Substitutions in an antibody against an inhibitor I9 domain-containing protein

The target was an inhibitor I9 domain-containing protein from Orbiliaceae.

Target sequence: MPTTYIITVKDGENKEEVKQHVIDSGAKITHDYTLIHAFAAEFPDDAVTTFQDHPKVSAWEKDQEVKTQVN

Starting antibody Fv, numbered sequentially along each chain: VH: EVQLQESGAELVRPGTSVKMSCKAAGYTSRFYLIGWVKQRPGHGLEWIGDIIAVNGKANYNEKFKGKATLTADTSSSTAYMQLSSLTSEDSALYYCARAYLKTDGILDYWGQGTLVTVSA VL: DIVMTQSPASLSASVGETVTITCRASENIDDKLTWYQQKQGKSPQLLVYNADNLAEGVPSRFSGSGSGTQFSLKINSLQPEDFGSYYCQHYEDFRSTFGTGTKLEIK

A model of the two together, with the target as the first chain:
């Protein structure tokens, strides 16, 4: 089952570079946050663990469903 | 299930400060901001500023810089607004409202408002 | 700073009528406009986002339109519960501005 993670990039690091590395590993970008230095990506079940220690990433979190009135 | 509970009404004297709170009830992602909005009787809505829960970064309407200070306690899912040097112009109903960060500031849930009355 | 101006400032209409409220931005804001409804004595509620998308649970008699600097909120077949105030809002790049507001009175 694919899983979506929110990936926070370290201050001063290039977010677009990290996004491309994630895409090259087989993930799909699902959202690019504008108000924080982060993006969301959907990973195949078997790929996600290889990127949890990425040197330019400060945090990895499962994207949890939130109740919102916006589609 | 998602609700924003604001602190109770405040009756305060000119020249003092007041600090109000906005607690997100129920489970929510930490990827949200809390916006603060002033409403005076007979006036419209006025944006004061917002604070991003995940990193504590606050952004202010220039009009309210020096008047309002926004803080957040992520561990308790509570945002705070302090108003300083109160005058009668600060008597108003103050709303907090949430935006999920994916929506770039669209305020989809609002608190019930905190009434501040500044009286000599 | 972006200024959001609404018209009319107030209007009265009968149940069953169709009304249109407008919001003008002082500069191009693309589709970055949100509409809120505030019923008497209640908190504002989201109605429309990104100019023309209805929020969850909003009746289809509401519709938003526009882009750039001119935006409209249309309410078909007014109901008694539509009484209240309506506000547009622009939020982009850490900036937010509410419109001047429109008070809708139902006869």
């Amino acid at each position: 089952m694919p899983t979506t993670y929110i990936i926070t990039v370290k201050d001063g690091e290039n977010k677009e570079e990290v996004k491309q590395h994630v895409i090259d590993s087989g993930a799909k970008i699902t959202h690019d946050y504008t108000l924080i230095h982060a993006f969301a990506a959907e990973f195949p079940d078997d790929a996600v663990t290889t990127f949890q220690d990425h040197p330019k990433v400060s945090a990895w979190e499962k994207d949890q469903e939130v109740k919102t009135q916006v589609n | 299930e998602v609700q924003l509970q604001e602190s109770g009404a405040e009756l305060v004297r000119p020249g003092t400060s007041v600090k109000m709170s906005c607690k997100a009830a129920g489970y929510t992602s930490r990827f949200y901001l809390i916006g603060w909005v002033k409403q005076r009787p007979g006036h419209g809505l006025e944006w004061i500023g917002d604070i991003i829960a995940v990193n504590g970064k606050a952004n202010y309407n220039e009009k309210f810089k020096g008047k309002a200070t926004l803080t957040a306690d992520t561990s308790s899912s509570t945002a705070y607004m302090q108003l300083s040097s109160l005058t009668s112009e600060d008597s108003a109903l103050y709303y907090c409202a949430r935006a999920y960060l994916k929506t770039d500031g669209i305020l989809d849930y609002w608190g019930q408002g905190t009434l501040v009355t500044v009286s000599a | 700073d972006i200024v959001m101006t609404q018209s009319p400032a107030s209007l009265s209409a009968s149940v069953g009528e169709t009304v249109t409220i407008t919001c003008r931005a002082s500069e191009n804001i693309d589709d970055k406009l949100t509409w809120y409804q505030q019923k008497q004595g209640k908190s504002p509620q989201l109605l429309v986002y990104n100019a023309d998308n209805l929020a969850e649970g909003v009746p289809s008699r509401f519709s938003g339109s526009g882009s750039g600097t001119q935006f409209s909120l249309k309410i078909n077949s007014l109901q008694p519960e539509d009484f209240g105030s309506y506000y547009c809002q622009h939020y982009e790049d850490f900036r937010s501005t509410f419109g001047t507001g429109t008070k809708l009175e139902i006869k």

Nothing here was measured experimentally; all structures and effects on binding are computational predictions.

1. The substitution light-chain E56T was made, and the predicted outcome was a large decline in binding. In CDR-L2, E56 had lain against target Q69 and shared a backbone-to-backbone hydrogen bond with it. Threonine shortened the side chain and removed its charge, but the variant could not be placed reliably on the target, so the cause was unclear. The starting antibody remained the parent sequence, the best so far and the basis of the next design.

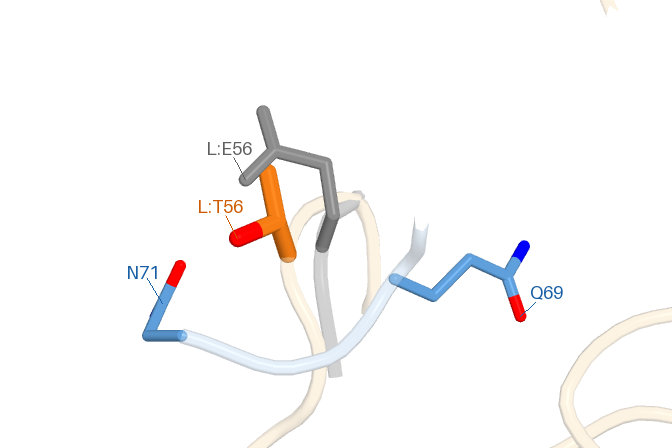
Light-chain E56T laid onto the earlier pose near target Q69 and N71, with the old side chain gray, the new one orange and target residues blue. Each close-up shows one of several predicted models, with close polar atoms joined by dashes; the discussion ignores those that don't recur across predictions.

2. With heavy-chain L101E, T103F and Y109D, all in CDR-H3, predicted affinity sank far below that of the parent sequence. L101 had rested on target Y33, L35 and I36, T103 on target V70, and Y109 on target Q69. No dependable model of the complex emerged. A carboxylate on the hydrophobic patch under L101 was a plausible liability, although any of the three substitutions could have been responsible. None was kept.

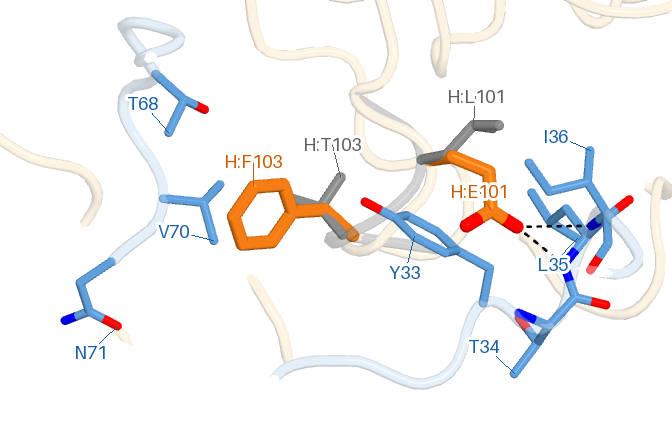
Heavy-chain L101E and T103F with target Y33, T34, L35, I36, T68, V70 and N71.

3. Heavy-chain F31Y with light-chain E56T and D93N was predicted to enhance affinity. In CDR-H1, Y31 preserved the phenylalanine's packing on target I6, I36 and E61, and its hydroxyl allowed a hydrogen bond to E61. Light-chain T56 kept the earlier contacts with target Q69 and added hydrogen bonds to the Q69 backbone and to target N71. Light-chain position 93 had no persistent contact before or after. Since E56T alone had fared badly, its effect apparently depended on its partners, and no single substitution could be credited. This design became the parent sequence.

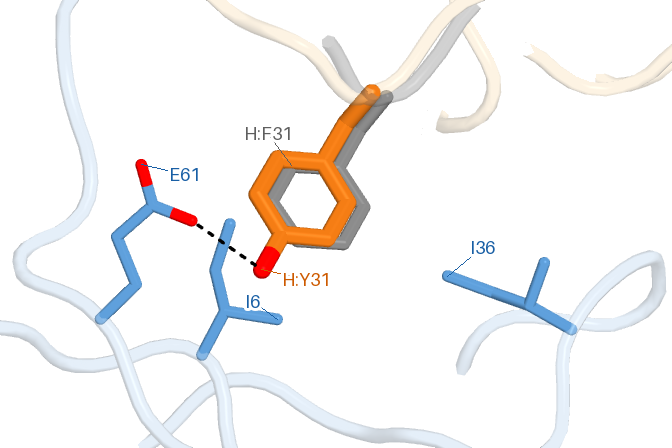
Heavy-chain F31Y with target I6, I36 and E61.

4. Light-chain F94P was introduced into CDR-L3, with essentially no change in predicted binding. Proline gave up the phenylalanine's contact with target L35, but neighboring light-chain N93 now lay against that leucine, perhaps compensating. The parent sequence kept F94.

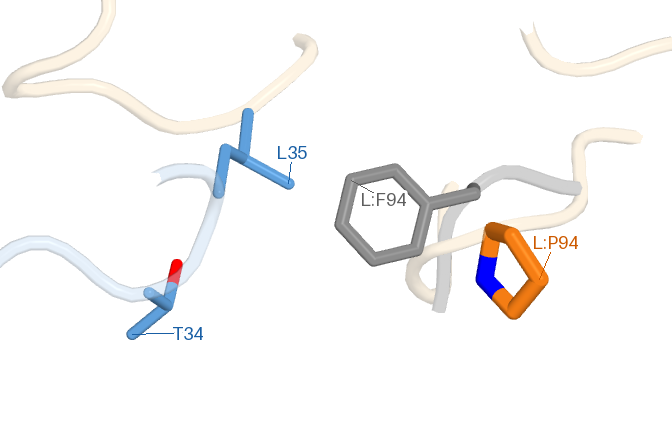
Light-chain F94P with target T34 and L35.

5. The heavy-chain D108I variant's computed affinity fell far below that of the parent sequence. This CDR-H3 aspartate had hydrogen-bonded to target T68 and, through both its side chain and its backbone, to target Q69, against which it also packed. The variant's binding mode was unresolved, but an isoleucine side chain cannot form hydrogen bonds, which probably made it a poor partner for this polar stretch. D108 stayed.

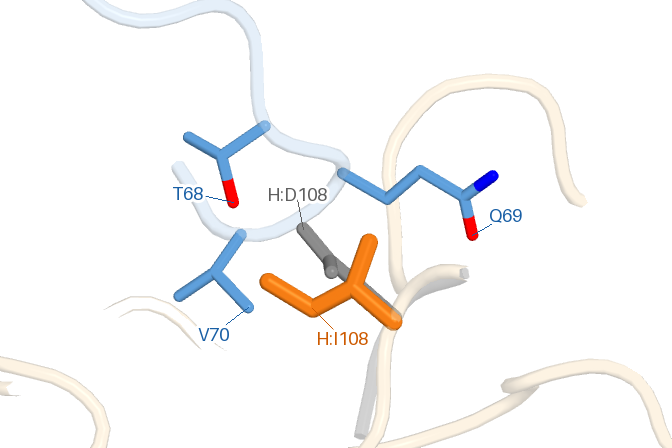
Heavy-chain D108I laid onto the earlier pose beside target T68, Q69 and V70.

6. Heavy-chain Y100D, in CDR-H3, was an affinity-enhancing substitution in the modelled complex. The tyrosine had leaned on target V66, whereas the aspartate sat against target T68, and heavy-chain D108 lost its hydrogen bond to T68. Those contacts did not readily explain a gain; a small acidic residue may simply have suited the loop better. The substitution was carried into the parent sequence.

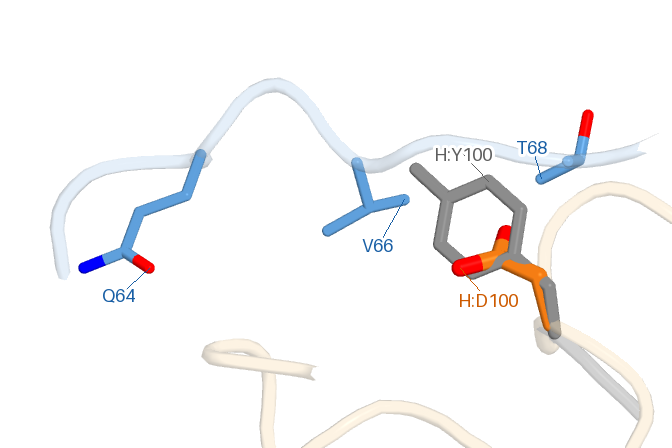
Heavy-chain Y100D with target Q64, V66 and T68.

7. Heavy-chain Y31R and Y109F were combined with light-chain F94I, and predicted binding declined sharply. R31 formed salt bridges with target E61 and D63 and packed on target I6 and Y33, but lost the tyrosine's packing on I36 and E61. F109 still met target Q69, and heavy-chain D108 regained its bond to target T68. Light-chain I94 and Y91 both lost hold of target L35, and light-chain L46 left target Q69. The new charge pairs apparently did not repay the lost packing, and the design was set aside.

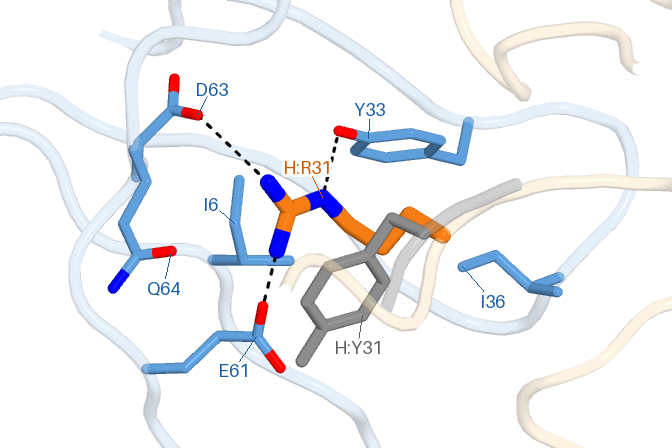
Heavy-chain Y31R with target I6, Y33, I36, E61, D63 and Q64.

8. With heavy-chain I52F and D100F and light-chain F94I, expected affinity dropped far below that of the parent sequence. I52, in CDR-H2, had fitted against target L35 and I36, D100 against target T68, and F94 against L35. The variant yielded no trustworthy pose. A ring at position 52 might have crowded the hydrophobic patch, and F100 undid the favorable aspartate, but these effects could not be separated. The parent sequence was retained.

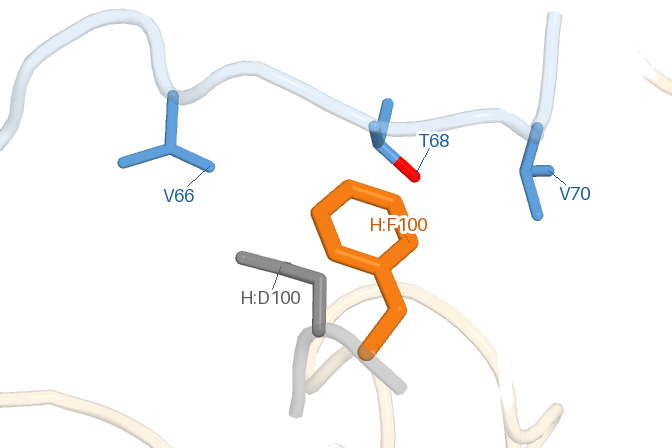
Heavy-chain D100F with target V66, T68 and V70.

9. Heavy-chain Y27I, in CDR-H1, was predicted to strengthen binding. Y27 had packed on target V66, while isoleucine made no lasting contact. Heavy-chain T28 lost a hydrogen bond to target Q64, and heavy-chain D108 recovered its bond to target T68. The benefit was presumably indirect, perhaps because removing the ring let this segment of the target settle against CDR-H3. This became the new parent sequence.

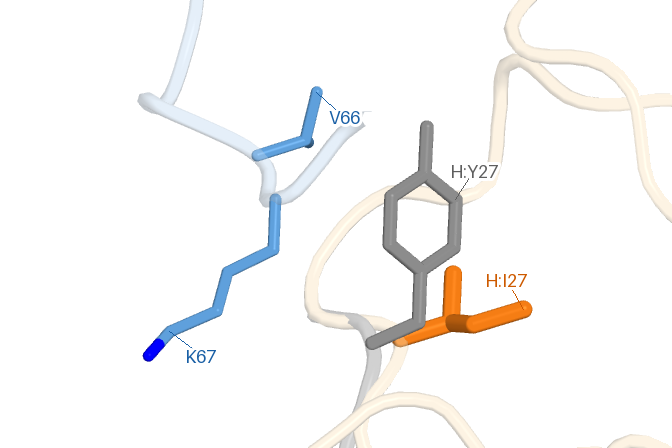
Heavy-chain Y27I with target V66 and K67.

10. The substitution heavy-chain T103L was made, and predicted binding stayed about the same. Leucine kept the contact with target V70 and also reached target T68, on which heavy-chain D100, D108 and Y109 now packed too. However, D108 lost its hydrogen bond to T68 and the one from its own backbone to target Q69. Added packing seemed to offset lost polar contacts, and T103 was kept.

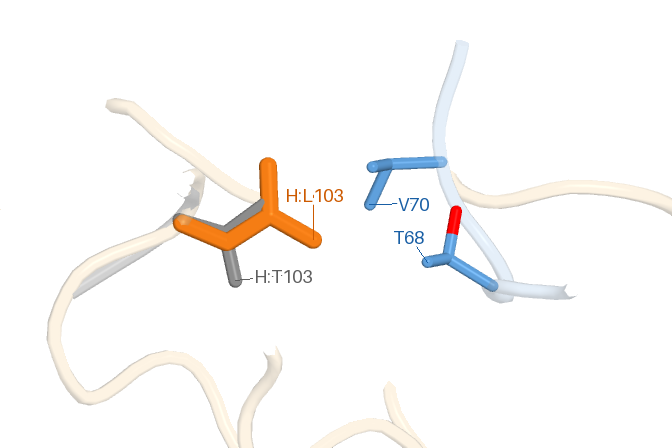
Heavy-chain T103L with target T68 and V70.

11. The variant carrying heavy-chain I52L and L101I and light-chain Y49T had a predicted affinity far below that of the parent sequence. I52 and L101 had together covered target L35 and I36, with L101 also on target Y33. Framework residue Y49 had packed on target V70 and hydrogen-bonded to the target N71 backbone. No reliable complex was obtained. The heavy-chain substitutions preserved hydrophobicity but moved the side-chain branching, while threonine lacked the tyrosine's reach; either could have mattered. None was adopted.

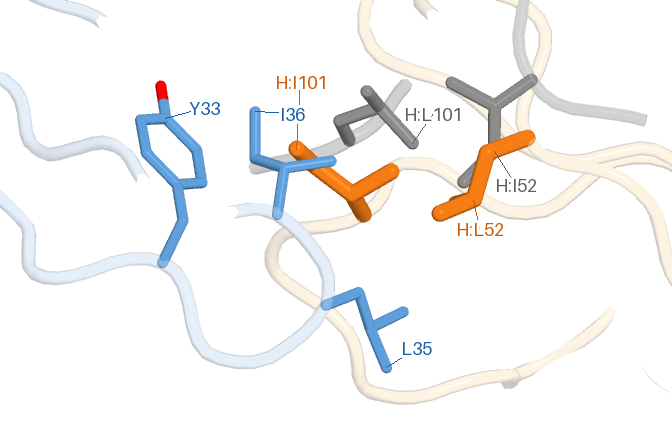
Heavy-chain L101I and I52L with target Y33, L35 and I36.

12. Heavy-chain R30K, G105V and D108Y together were strongly affinity-reducing in the prediction. K30 maintained the salt bridge to target E61, and V105, like the glycine, only grazed target L35. Y108 lost the aspartate's contacts with target T68 and Q69. Heavy-chain R98 also lost its bond to the target K67 backbone, and heavy-chain Y31 and Y109 no longer packed on target E61 and Q69, respectively. Given design 5, D108Y was the likeliest cause, though it was not isolated. The parent sequence stood.

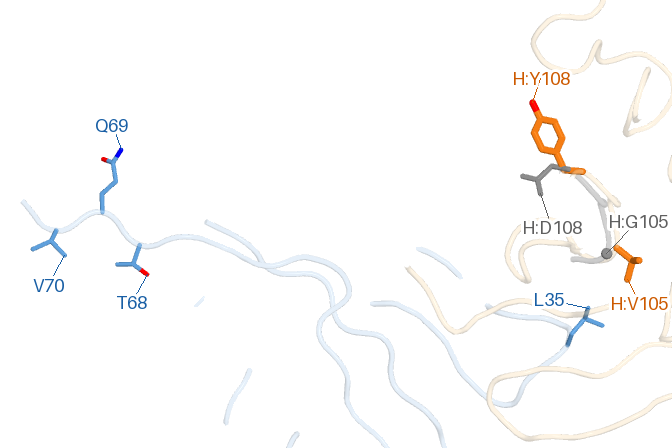
Heavy-chain D108Y and G105V with target L35, T68, Q69 and V70.

13. Heavy-chain D100E was introduced, and the computed outcome was a decline in binding. In this parent sequence D100 only brushed target V66. The longer glutamate packed against it, and heavy-chain V2 picked up a contact with target K67. More contact at the same charge thus brought no benefit, suggesting that the aspartate's shortness mattered. D100 was retained.

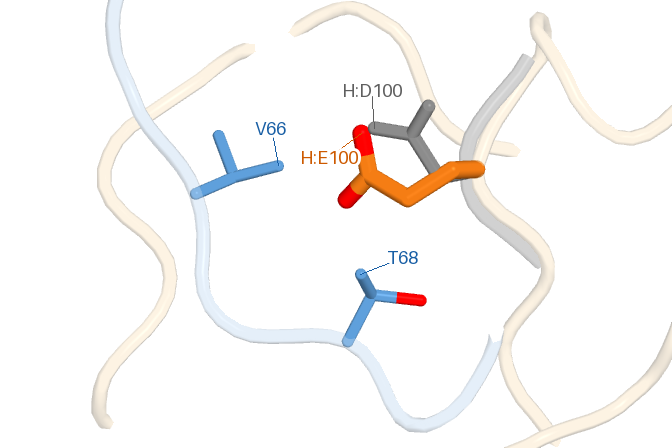
Heavy-chain D100E with target V66 and T68.

14. With heavy-chain Y31Q and light-chain T56N and F94V, modelled affinity sank far below that of the parent sequence. Q31 kept contact with target I6 and a hydrogen bond to target E61, but traded packing on I36 and E61 for target Y33. N56 still lay against target Q69, backbone bonded to backbone, but lacked the threonine's additional bonds to Q69 and N71. Light-chain V94 and Y91 both lost target L35. Heavy-chain Y109 gained packing on target T68 and a hydrogen bond to Q69, while the heavy-chain D108 backbone lost its bond to Q69. The losses were too dispersed to assign to one substitution, and the design was dropped.

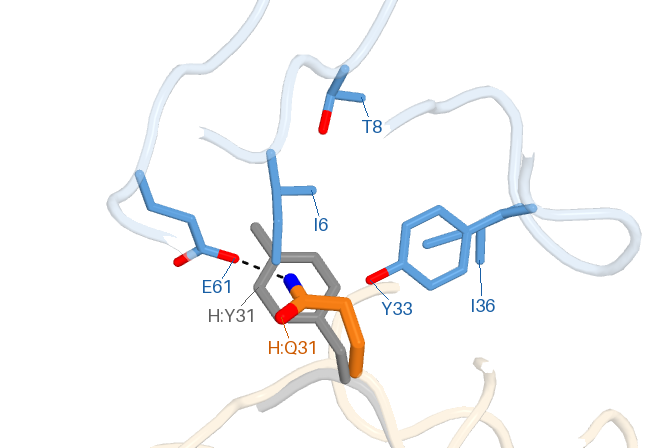
Heavy-chain Y31Q with target I6, T8, Y33, I36 and E61.

15. Heavy-chain D100R was predicted to reduce affinity greatly. It replaced an aspartate that scarcely reached target V66 with a long cation, and the complex could no longer be modelled with confidence. Bulk, or repulsion from nearby basic residues such as heavy-chain R98 and target K67, might have been responsible. The parent sequence was unchanged.

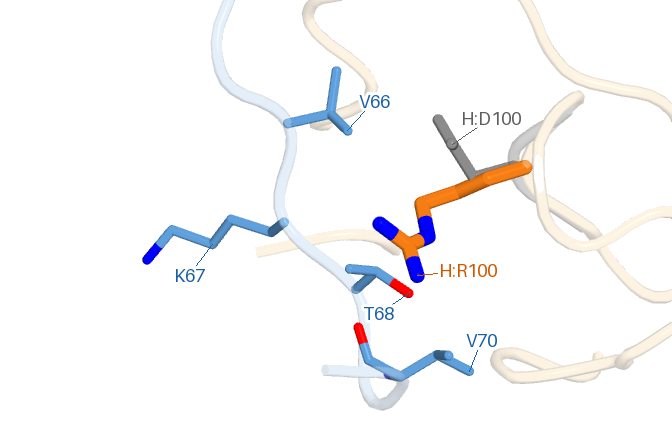
Heavy-chain D100R laid onto the earlier pose near target V66, K67, T68 and V70.

The best overall was design 9, carrying heavy-chain Y27I, F31Y and Y100D and light-chain E56T and D93N. Its interface was confidently modelled, and its predicted binding was far better than that of the starting antibody.

Final sequence: VH: EVQLQESGAELVRPGTSVKMSCKAAGITSRYYLIGWVKQRPGHGLEWIGDIIAVNGKANYNEKFKGKATLTADTSSSTAYMQLSSLTSEDSALYYCARADLKTDGILDYWGQGTLVTVSA VL: DIVMTQSPASLSASVGETVTITCRASENIDDKLTWYQQKQGKSPQLLVYNADNLATGVPSRFSGSGSGTQFSLKINSLQPEDFGSYYCQHYENFRSTFGTGTKLEIK

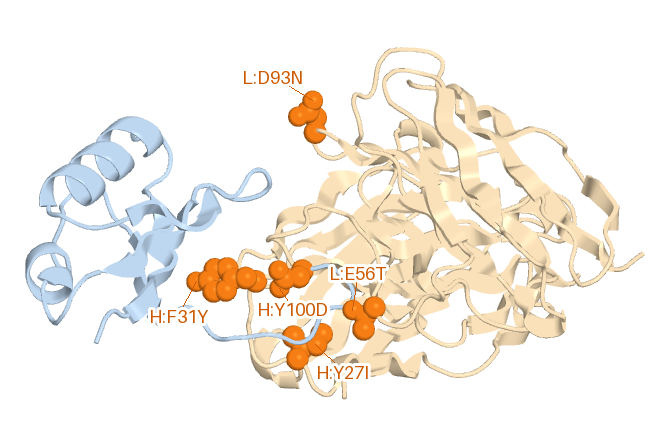
The final complex, with the target pale blue, the antibody pale orange and side chains that differ from the start as orange spheres.

The predictions favored close hydrophobic cover of target Y33, L35 and I36, shared among heavy-chain I52 and L101 and light-chain Y91 and F94, although proline was tolerated at 94. Beside that patch, they favored heavy-chain Y31, whose ring packed on target I6 and I36 while its hydroxyl reached E61. Basic heavy-chain R30 and K102 paired with target E61 and D63, respectively.

Along the target's C-terminal stretch, from K67 to N71, the preferred designs offered hydrogen bonds from heavy-chain R98 and D108 and light-chain Y49 and T56, the last favorable only in combination. Heavy-chain T103 and I106 packed on target V70. Near target V66, smaller residues did better, with isoleucine at heavy-chain 27 and aspartate at heavy-chain 100. The predictions argued against replacing heavy-chain D108 with a hydrophobic residue and against long or basic side chains at heavy-chain 100. Less certainly, since these were tested only in combinations, they disfavored removing the ring at heavy-chain 31 or reshaping the side chains over target L35 and I36.